Mutations at the interface between a minibinder and a Yqey-like domain

A phenylalanine at the start of a helix stands out in the lysine-rich site examined here. The target is a Yqey-like protein-domain-containing protein from Phyllosticta, possibly represented by a single domain, and the binder is a 65-residue miniprotein. All structures and binding effects described below are computed, and none has been measured.

Target sequence: MSFALPSRFRSAQLCFRSLRTFVRPYSAEAAPAPIILPRLREDMKNAMRSKDSARLSVIREVLADITNASHSQNPVENDGKLRALFLKKIHSSSDAVENFREAKRQDLVDREQGSITVMNEYVKEIEEANGFLSPAEIEEILKQQIANMDGPKKFGAVMSIMKGPDSPVKNKLYSTEDMVKSIQKLMKDVN

Starting binder: EEDLFAGMTEEQLEEFAQELYAEMLKNGLEGNNSVSSAEEDKVYKRTLKKFRKKYGLPVNEEDFQ

Co-folded model of the target and the binder:
């Protein structure tokens, strides 16, 4: 049961009622239209033409992962999920770099670093195209959320709202670490 | 609902933030609320439950369904 949103759904929508009263903000039930995700196949063709083997390898692997995910409960259907996939792969590749260093395989270190560089370029491009919340922006959003809360203003309550379906950061990109740290910081000031 | 963070020190909350980040990252969920979703909630609750067990804090299964 959703108890957290009575005023926004009822008062604002009803006061300005037209035949669109039941039409929610598009972000409530659908992911935003992807910008980078649909370009990946063209990027692959361009990497082939330029003989950019590192970029081609990264894109082919990501497209395979997207295909595999389409059979799962959490398909990669938007740029946010694509960013999360790249971050996961960067983490795995960083672990691989350390293993290759221990094995004294500098050739494999260099190749894997090249892949990480390409993946980081994609993460940055996704963030630029979709917007990425800074810690200051997160704090501003949190201050407004906390000020408007009717319930207890505790860390757990704030976390639940920010991670929940009606979060003010829904369809926004951010760092989970930045989010949690910003909540910690503001809960010290409030309490 | 009970505050599942009551009784945690500031150092424990910092550690939780790092563990949550790592779990979100490994599950391909980092920094994306567009799927503000059962899967993200599941990873969050699983991480918190594991963290509470680690420090001997009470775990009521109803809080982590």
């Amino acid at each position: 049961m959703s108890f957290a949103l009575p005023s926004r759904f009822r008062s604002a929508q009803l006061c300005f009622r037209s035949l669109r009263t039941f039409v929610r903000p598009y972000s409530a039930e659908a992911a935003p239209a992807p910008i980078i995700l649909p370009r990946l196949r063209e990027d692959m063709k361009n990497a082939m033409r330029s003989k950019d083997s590192a970029r081609l390898s990264v894109i082919r692997e990501v497209l395979a992962d997207i295909t595999n995910a389409s059979h799962s409960q959490n398909p990669v259907e938007n740029d946010g999920k694509l960013r999360a996939l790249f971050l996961k792969k960067i983490h795995s590749s960083s672990d691989a770099v350390e293993n290759f260093r221990e094995a004294k395989r500098q050739d494999l270190v260099d190749r894997e670093q090249g892949s990480i560089t390409v993946m980081n370029e994609y993460v940055k491009e996704i963030e630029e195209a979709n917007g990425f919340l800074s810690p200051a922006e997160i704090e501003e959003i949190l201050k407004q959320q906390i000020a408007n809360m009717d319930g207890p203003k505790k860390f757990g309550a704030v976390m639940s709202i920010m991670k929940g379906p009606d979060s003010p950061v829904k369809n926004k990109l951010y760092s989970t670490e930045d989010m949690v740290k910003s909540i910690q910081k503001l809960m010290k000031d409030v309490n | 609902e009970e505050d599942l963070f009551a009784g945690m020190t500031e150092e424990q909350l910092e550690e939780f933030a790092q563990e949550l980040y790592a779990e979100m990252l490994k599950n391909g969920l980092e920094g994306n609320n567009s799927v503000s979703s059962a899967e993200e909630d599941k990873v969050y609750k699983r991480t918190l439950k594991k963290f509470r067990k680690k420090y001997g804090l009470p775990v009521n299964e109803e809080d982590f369904q």

Each variant is made from, and compared with, the best design so far, called the incumbent. Mutations are always in the binder, while three-letter names denote target residues unless assigned to the binder.

1. The first variant changes glutamate 10 to arginine and leucine 20 to valine, both in the first helix. The glutamate forms a salt bridge with Lys188, and the leucine rests against Thr176. Predicted binding is weaker, and no reliable pose emerges. Arginine probably repels the lysine, and valine may fall short of the threonine, but the two effects cannot be separated.

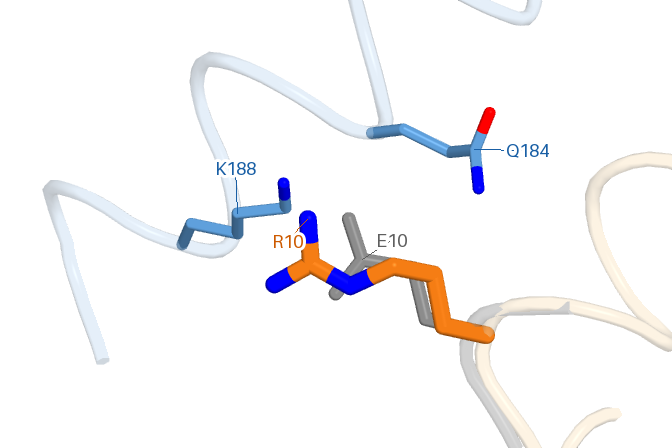
Glutamate 10 to arginine near Gln184 and Lys188, with the old side chain gray, the new one orange and target residues blue. Each close-up shows one of several predicted models, with close polar atoms joined by dashes; the text follows the consensus of the predictions, so the two can differ.

2. Serine 36 to asparagine alters a loop residue that grazes Pro165, while tyrosine 44 to aspartate alters a second-helix residue lying against Met159. The modelled interaction gets weaker, and the binder's placement is uncertain. A short, charged aspartate is likely a poor substitute for an aromatic ring beside methionine.

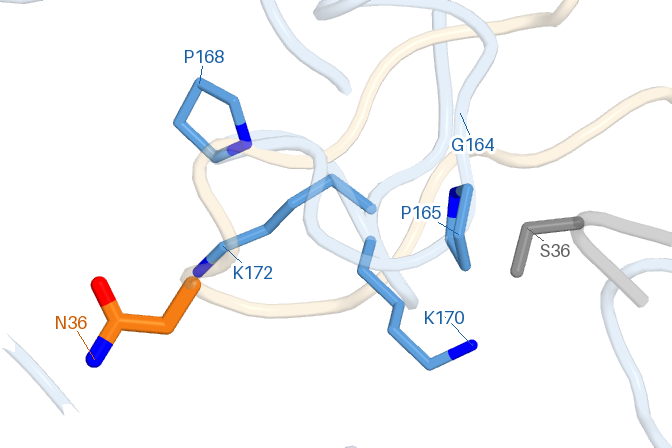
Serine 36 to asparagine, shown with Gly164, Pro165 and Lys170.

3. Phenylalanine 5 to arginine is paired with glutamate 14 to glutamine. The ring, in the N-terminal loop, contacts Phe155 and Gly156, whereas the helical glutamate only brushes Gln184. The predicted effect is negative. With no dependable pose to inspect, the likeliest cause is the exchange of nonpolar packing for a positive charge.

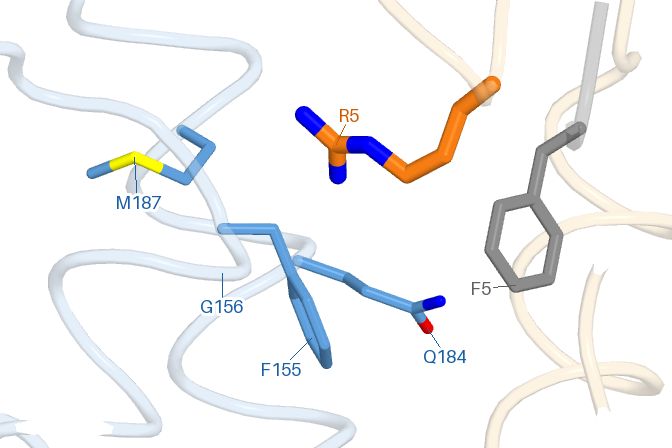
Phenylalanine 5 to arginine beside Phe155 and Gly156.

4. Two first-helix mutations follow, leucine 13 to tyrosine and methionine 24 to glutamine. The leucine sits against Phe155 and Gln184, and the methionine has marginal contact with Thr176. This variant is far inferior by the score and cannot be placed with confidence. The space occupied by leucine may not suit a larger, more polar side chain.

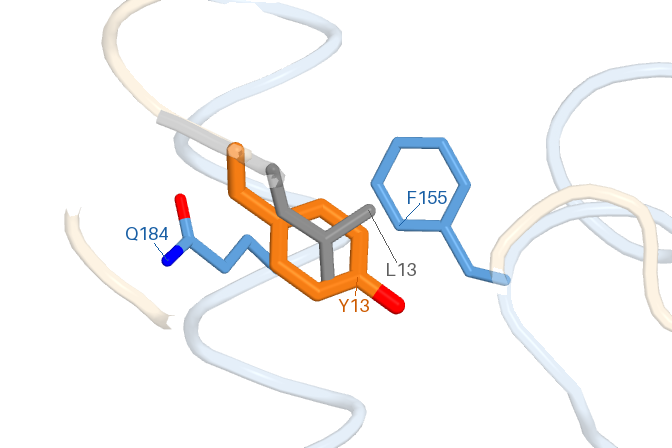
Leucine 13 to tyrosine, with Phe155 and Gln184.

5. In the central loop, the mutations are asparagine 33 to alanine and valine 35 to asparagine. The original asparagine hydrogen-bonds to the Met162 backbone and touches Val169 and Tyr174; the valine has no stable partner. Predicted binding is much stronger, and this variant becomes the incumbent. The alanine lies against Gly80 and Lys81, while the new asparagine touches Asn171 and bonds to Lys170 through its own backbone. The binder's Asn32 gains hydrogen bonds to the backbones of Val169 and Lys172, and its Leu25 reaches Lys88. The loop appears to settle into a better arrangement, although neither mutation can be credited alone.

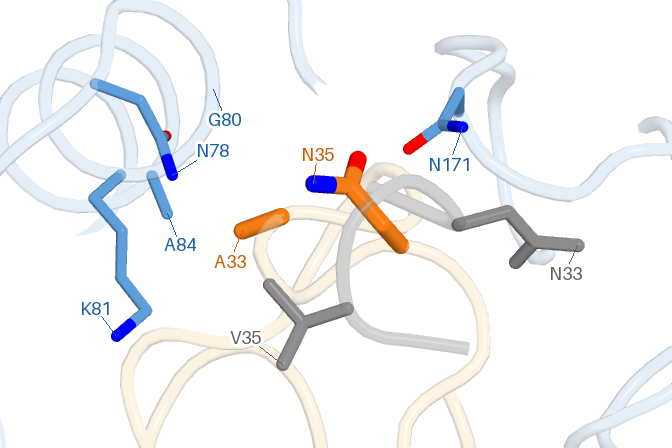
Asparagine 33 to alanine and valine 35 to asparagine, with Gly80, Lys81 and Asn171.

6. Alanine 6 to glutamate and serine 34 to alanine both affect loops. The original alanine makes no lasting contact, and the serine skims Lys81. The modelled interaction gets stronger, so both mutations pass into the incumbent. Glu6 of the binder lightly touches Lys154, its Ala34 still skims Lys81, and the backbone of its Ala33 gains a hydrogen bond to Asn78. Attraction to the lysine or a better-seated central loop could account for the gain.

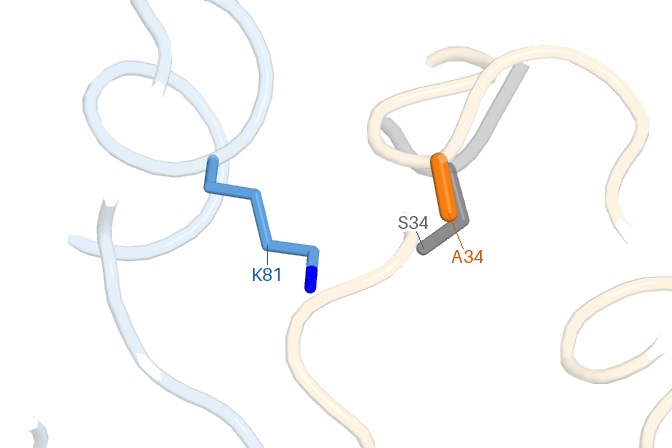
Serine 34 to alanine next to Lys81.

7. This variant combines leucine 13 to glutamine with leucine 25 to isoleucine. The first leucine contacts Phe155 and Gln184; the second, also in the first helix, contacts Leu87, Lys88 and His91. The predicted effect is strongly negative. Glutamine hydrogen-bonds to Gln184 but leaves Phe155, while isoleucine keeps all its partners. The binder also loses contacts with Glu177 and Asn78. A polar bond seems poor compensation for nonpolar packing, though isoleucine may contribute to the loss.

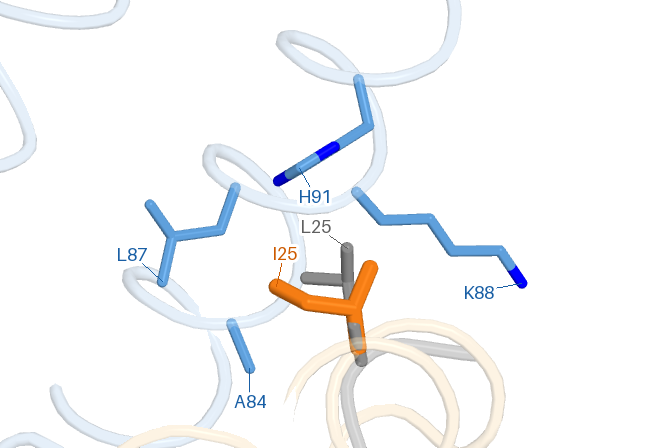
Leucine 25 to isoleucine among Leu87, Lys88 and His91.

8. Tyrosine 21 to aspartate and tyrosine 44 to glutamine remove a ring from each helix. The former lies against Glu177, the latter against Met159 and Lys163. Predicted binding is much weaker, with no trustworthy pose. Lost packing is a plausible cause, perhaps compounded by repulsion between aspartate and Glu177.

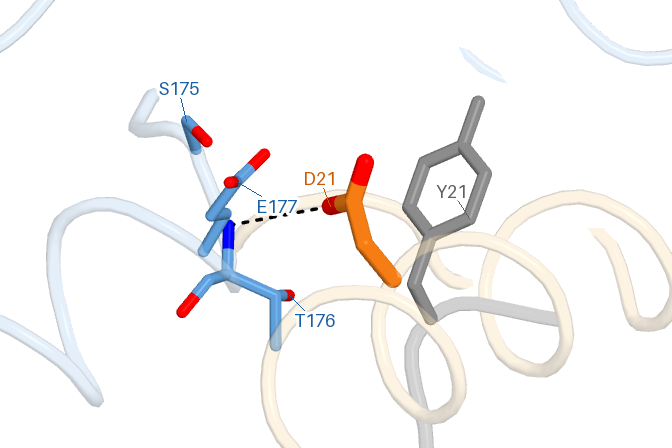
Tyrosine 21 to aspartate near Thr176 and Glu177.

9. Tyrosine 21 to aspartate, at the Glu177 contact, now accompanies asparagine 32 to phenylalanine. This loop asparagine touches Tyr174 and hydrogen-bonds to the backbones of Val169, Lys170 and Lys172. By the score, the variant is greatly inferior, and its pose is unresolved. A phenyl ring cannot make those bonds, which probably adds to any cost of losing the tyrosine.

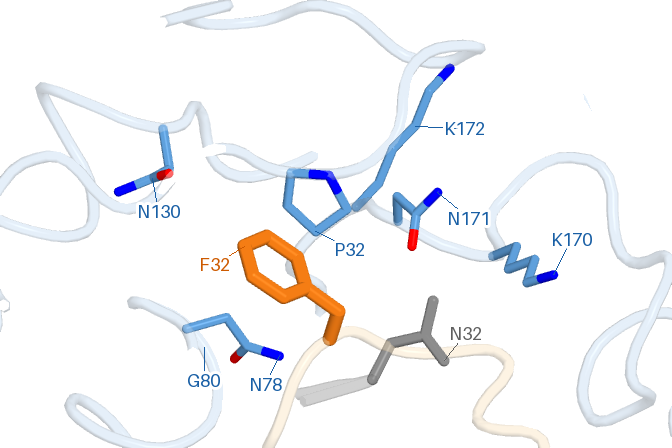
Asparagine 32 to phenylalanine, shown with Lys170, Asn171 and Lys172.

10. Leucine 25 to isoleucine is combined with serine 36 to asparagine. The leucine meets Leu87, Lys88 and His91, and the serine now rests on Lys170. The modelled interaction gets weaker. Isoleucine loses Lys88, while asparagine turns to bond with the backbones of Met162 and Lys163. Because the binder's Ala33 and Asn35 lose their bonds to Asn78 and Lys170, the new contacts may come at the expense of the loop's existing fit.

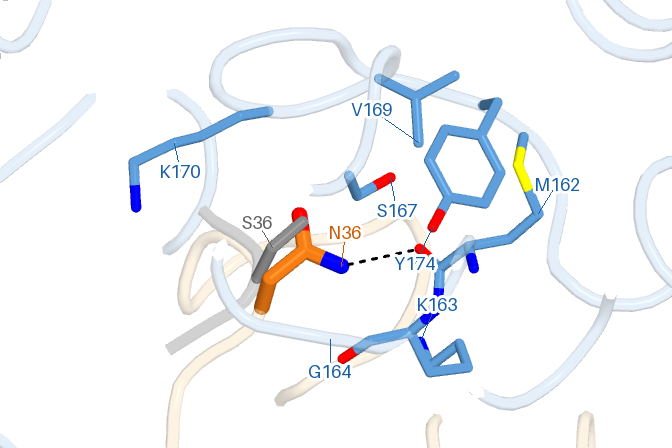
Serine 36 to asparagine, with Met162, Lys163 and Lys170.

11. Here leucine 25 to isoleucine, at the same patch around Leu87, joins threonine 47 to isoleucine, at a second-helix position with no regular target contact. Predicted binding becomes far weaker. The binder's Ile25 loses Lys88, and its Ile47 remains off the interface. Its residues 26, 27 and 31 lose backbone bonds to Lys88, Asn74 and Tyr174, respectively. Isoleucine's branching near the backbone may disturb the helix end, but the contacts do not explain why this loss exceeds the previous one.

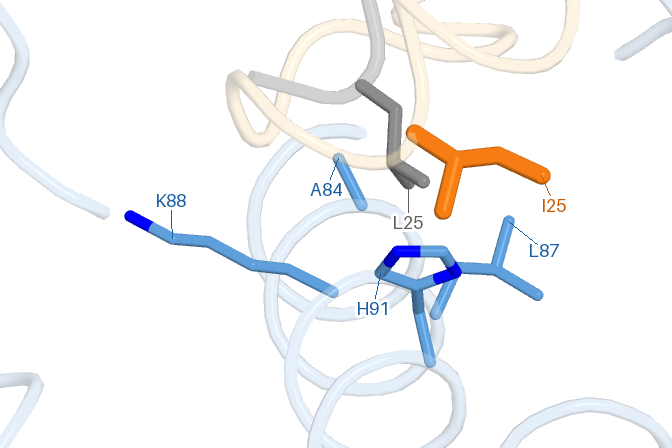
Leucine 25 to isoleucine, drawn with Ala84, Leu87, Lys88 and His91.

12. Glutamate 30 to aspartate and asparagine 32 to phenylalanine both fall in the central loop. The glutamate hydrogen-bonds to the side chain and backbone of Thr176, and the asparagine to the backbones of Val169, Lys170 and Lys172. A large negative effect is predicted, and no credible pose is found. The shorter aspartate may not reach Thr176, so both sets of bonds could be lost together.

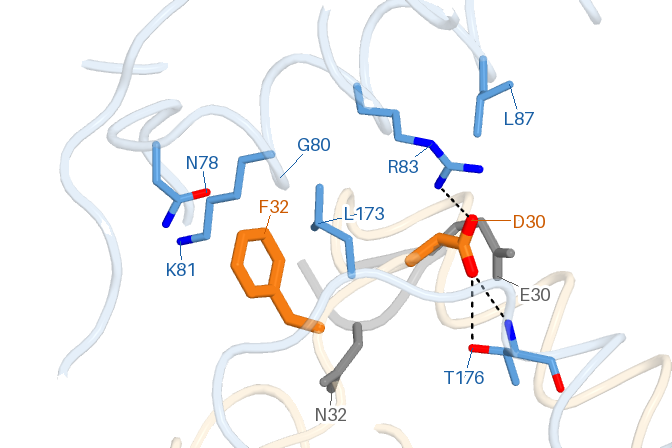
Glutamate 30 to aspartate and asparagine 32 to phenylalanine, with Arg83, Leu87, Leu173 and Thr176.

13. Asparagine 32 to phenylalanine, at those same backbone bonds, is next paired with tyrosine 44 to glutamine, at the contact with Met159 and Lys163. The modelled interaction gets much weaker. The pose moves, phenylalanine only grazes Tyr174, and glutamine finds no stable partner. Contacts with Asn78, Lys81 and Lys88 also disappear, suggesting that the original pair helps to position the rest of the binder.

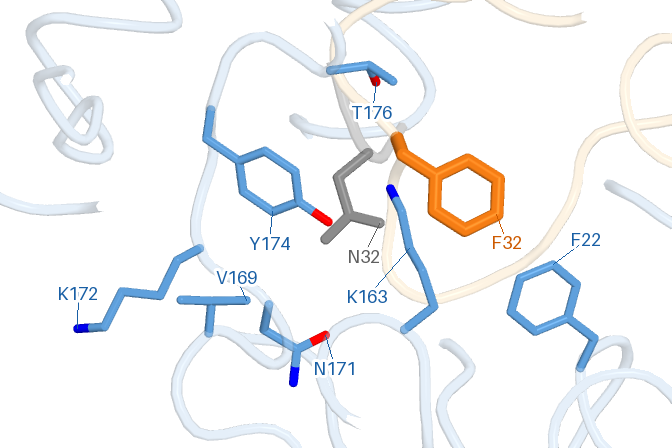
Asparagine 32 to phenylalanine near Val169, Lys172 and Tyr174.

14. Alanine 17 to lysine, in the first helix, comes with glutamate 39 to histidine, in the second. The alanine lies against Val180, and the glutamate lightly touches Asn74 and Lys81. The result is markedly inferior by the score. Lysine retains Val180 and bonds to Gln184, and histidine rests on Asn74, but the binder loses its Glu10 packing against Lys188 and its Ala33 bond to Asn78. Added bulk, or a less negative charge facing so many lysines, may be responsible.

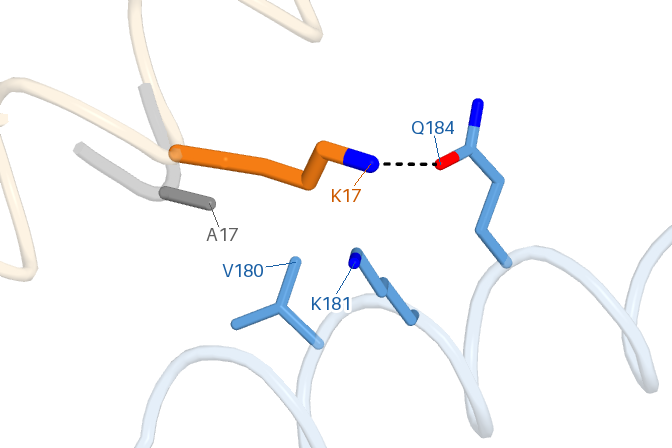
Alanine 17 to lysine beside Val180, Lys181 and Gln184.

15. Leucine 13 to glutamine and tyrosine 21 to aspartate replace the residues facing Phe155 and Gln184, and Glu177, respectively. Predicted binding is far weaker. In a displaced pose, glutamine touches Phe155 and bonds to Gln184, while aspartate bonds to Thr176. The binder's Asp3 loses Lys154 and Gly156, and its Glu10 no longer lies against Lys188. New hydrogen bonds again appear not to make up for the original packing.

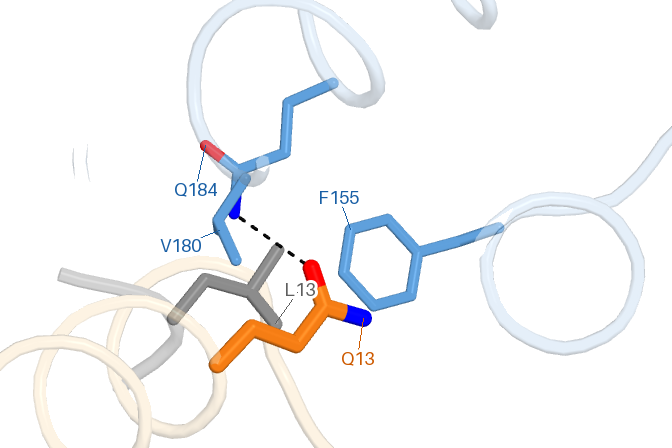
Leucine 13 to glutamine, with Phe155, Val180 and Gln184.

The best design overall is variant 6, which carries alanine 6 to glutamate, asparagine 33 to alanine, serine 34 to alanine and valine 35 to asparagine. Its predicted binding is much stronger than that of the starting binder, and its interface is modelled with confidence.

Final binder: EEDLFEGMTEEQLEEFAQELYAEMLKNGLEGNAANSSAEEDKVYKRTLKKFRKKYGLPVNEEDFQ

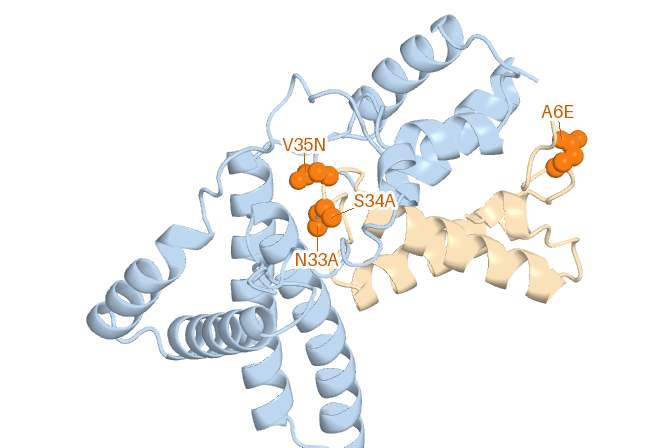
The final complex, with the target pale blue, the binder pale orange and the side chains that differ from the start as orange spheres.

Since every variant contains two mutations, preferences at single positions remain inferences. The predictions favor nonpolar packing along the interface: the binder's Phe5 and Leu13 against Phe155, its small Ala17 against Val180, its Leu20 against Thr176 and its Leu25 against Leu87, Lys88 and His91. They also favor tyrosines at binder positions 21 and 44, facing Glu177 and Met159, and acidic residues at 3, 6, 10 and 40, near Lys154, Lys188 and Lys163.

In the binder's central loop, the favored pattern is glutamate at 30 for Thr176, asparagine at 32 for the backbone around Lys170, alanines at 33 and 34, asparagine at 35 and serine at 36. The predictions argue against added positive charge, an aromatic ring at 13 or 32, isoleucine at 25, and trading established packing for new hydrogen bonds.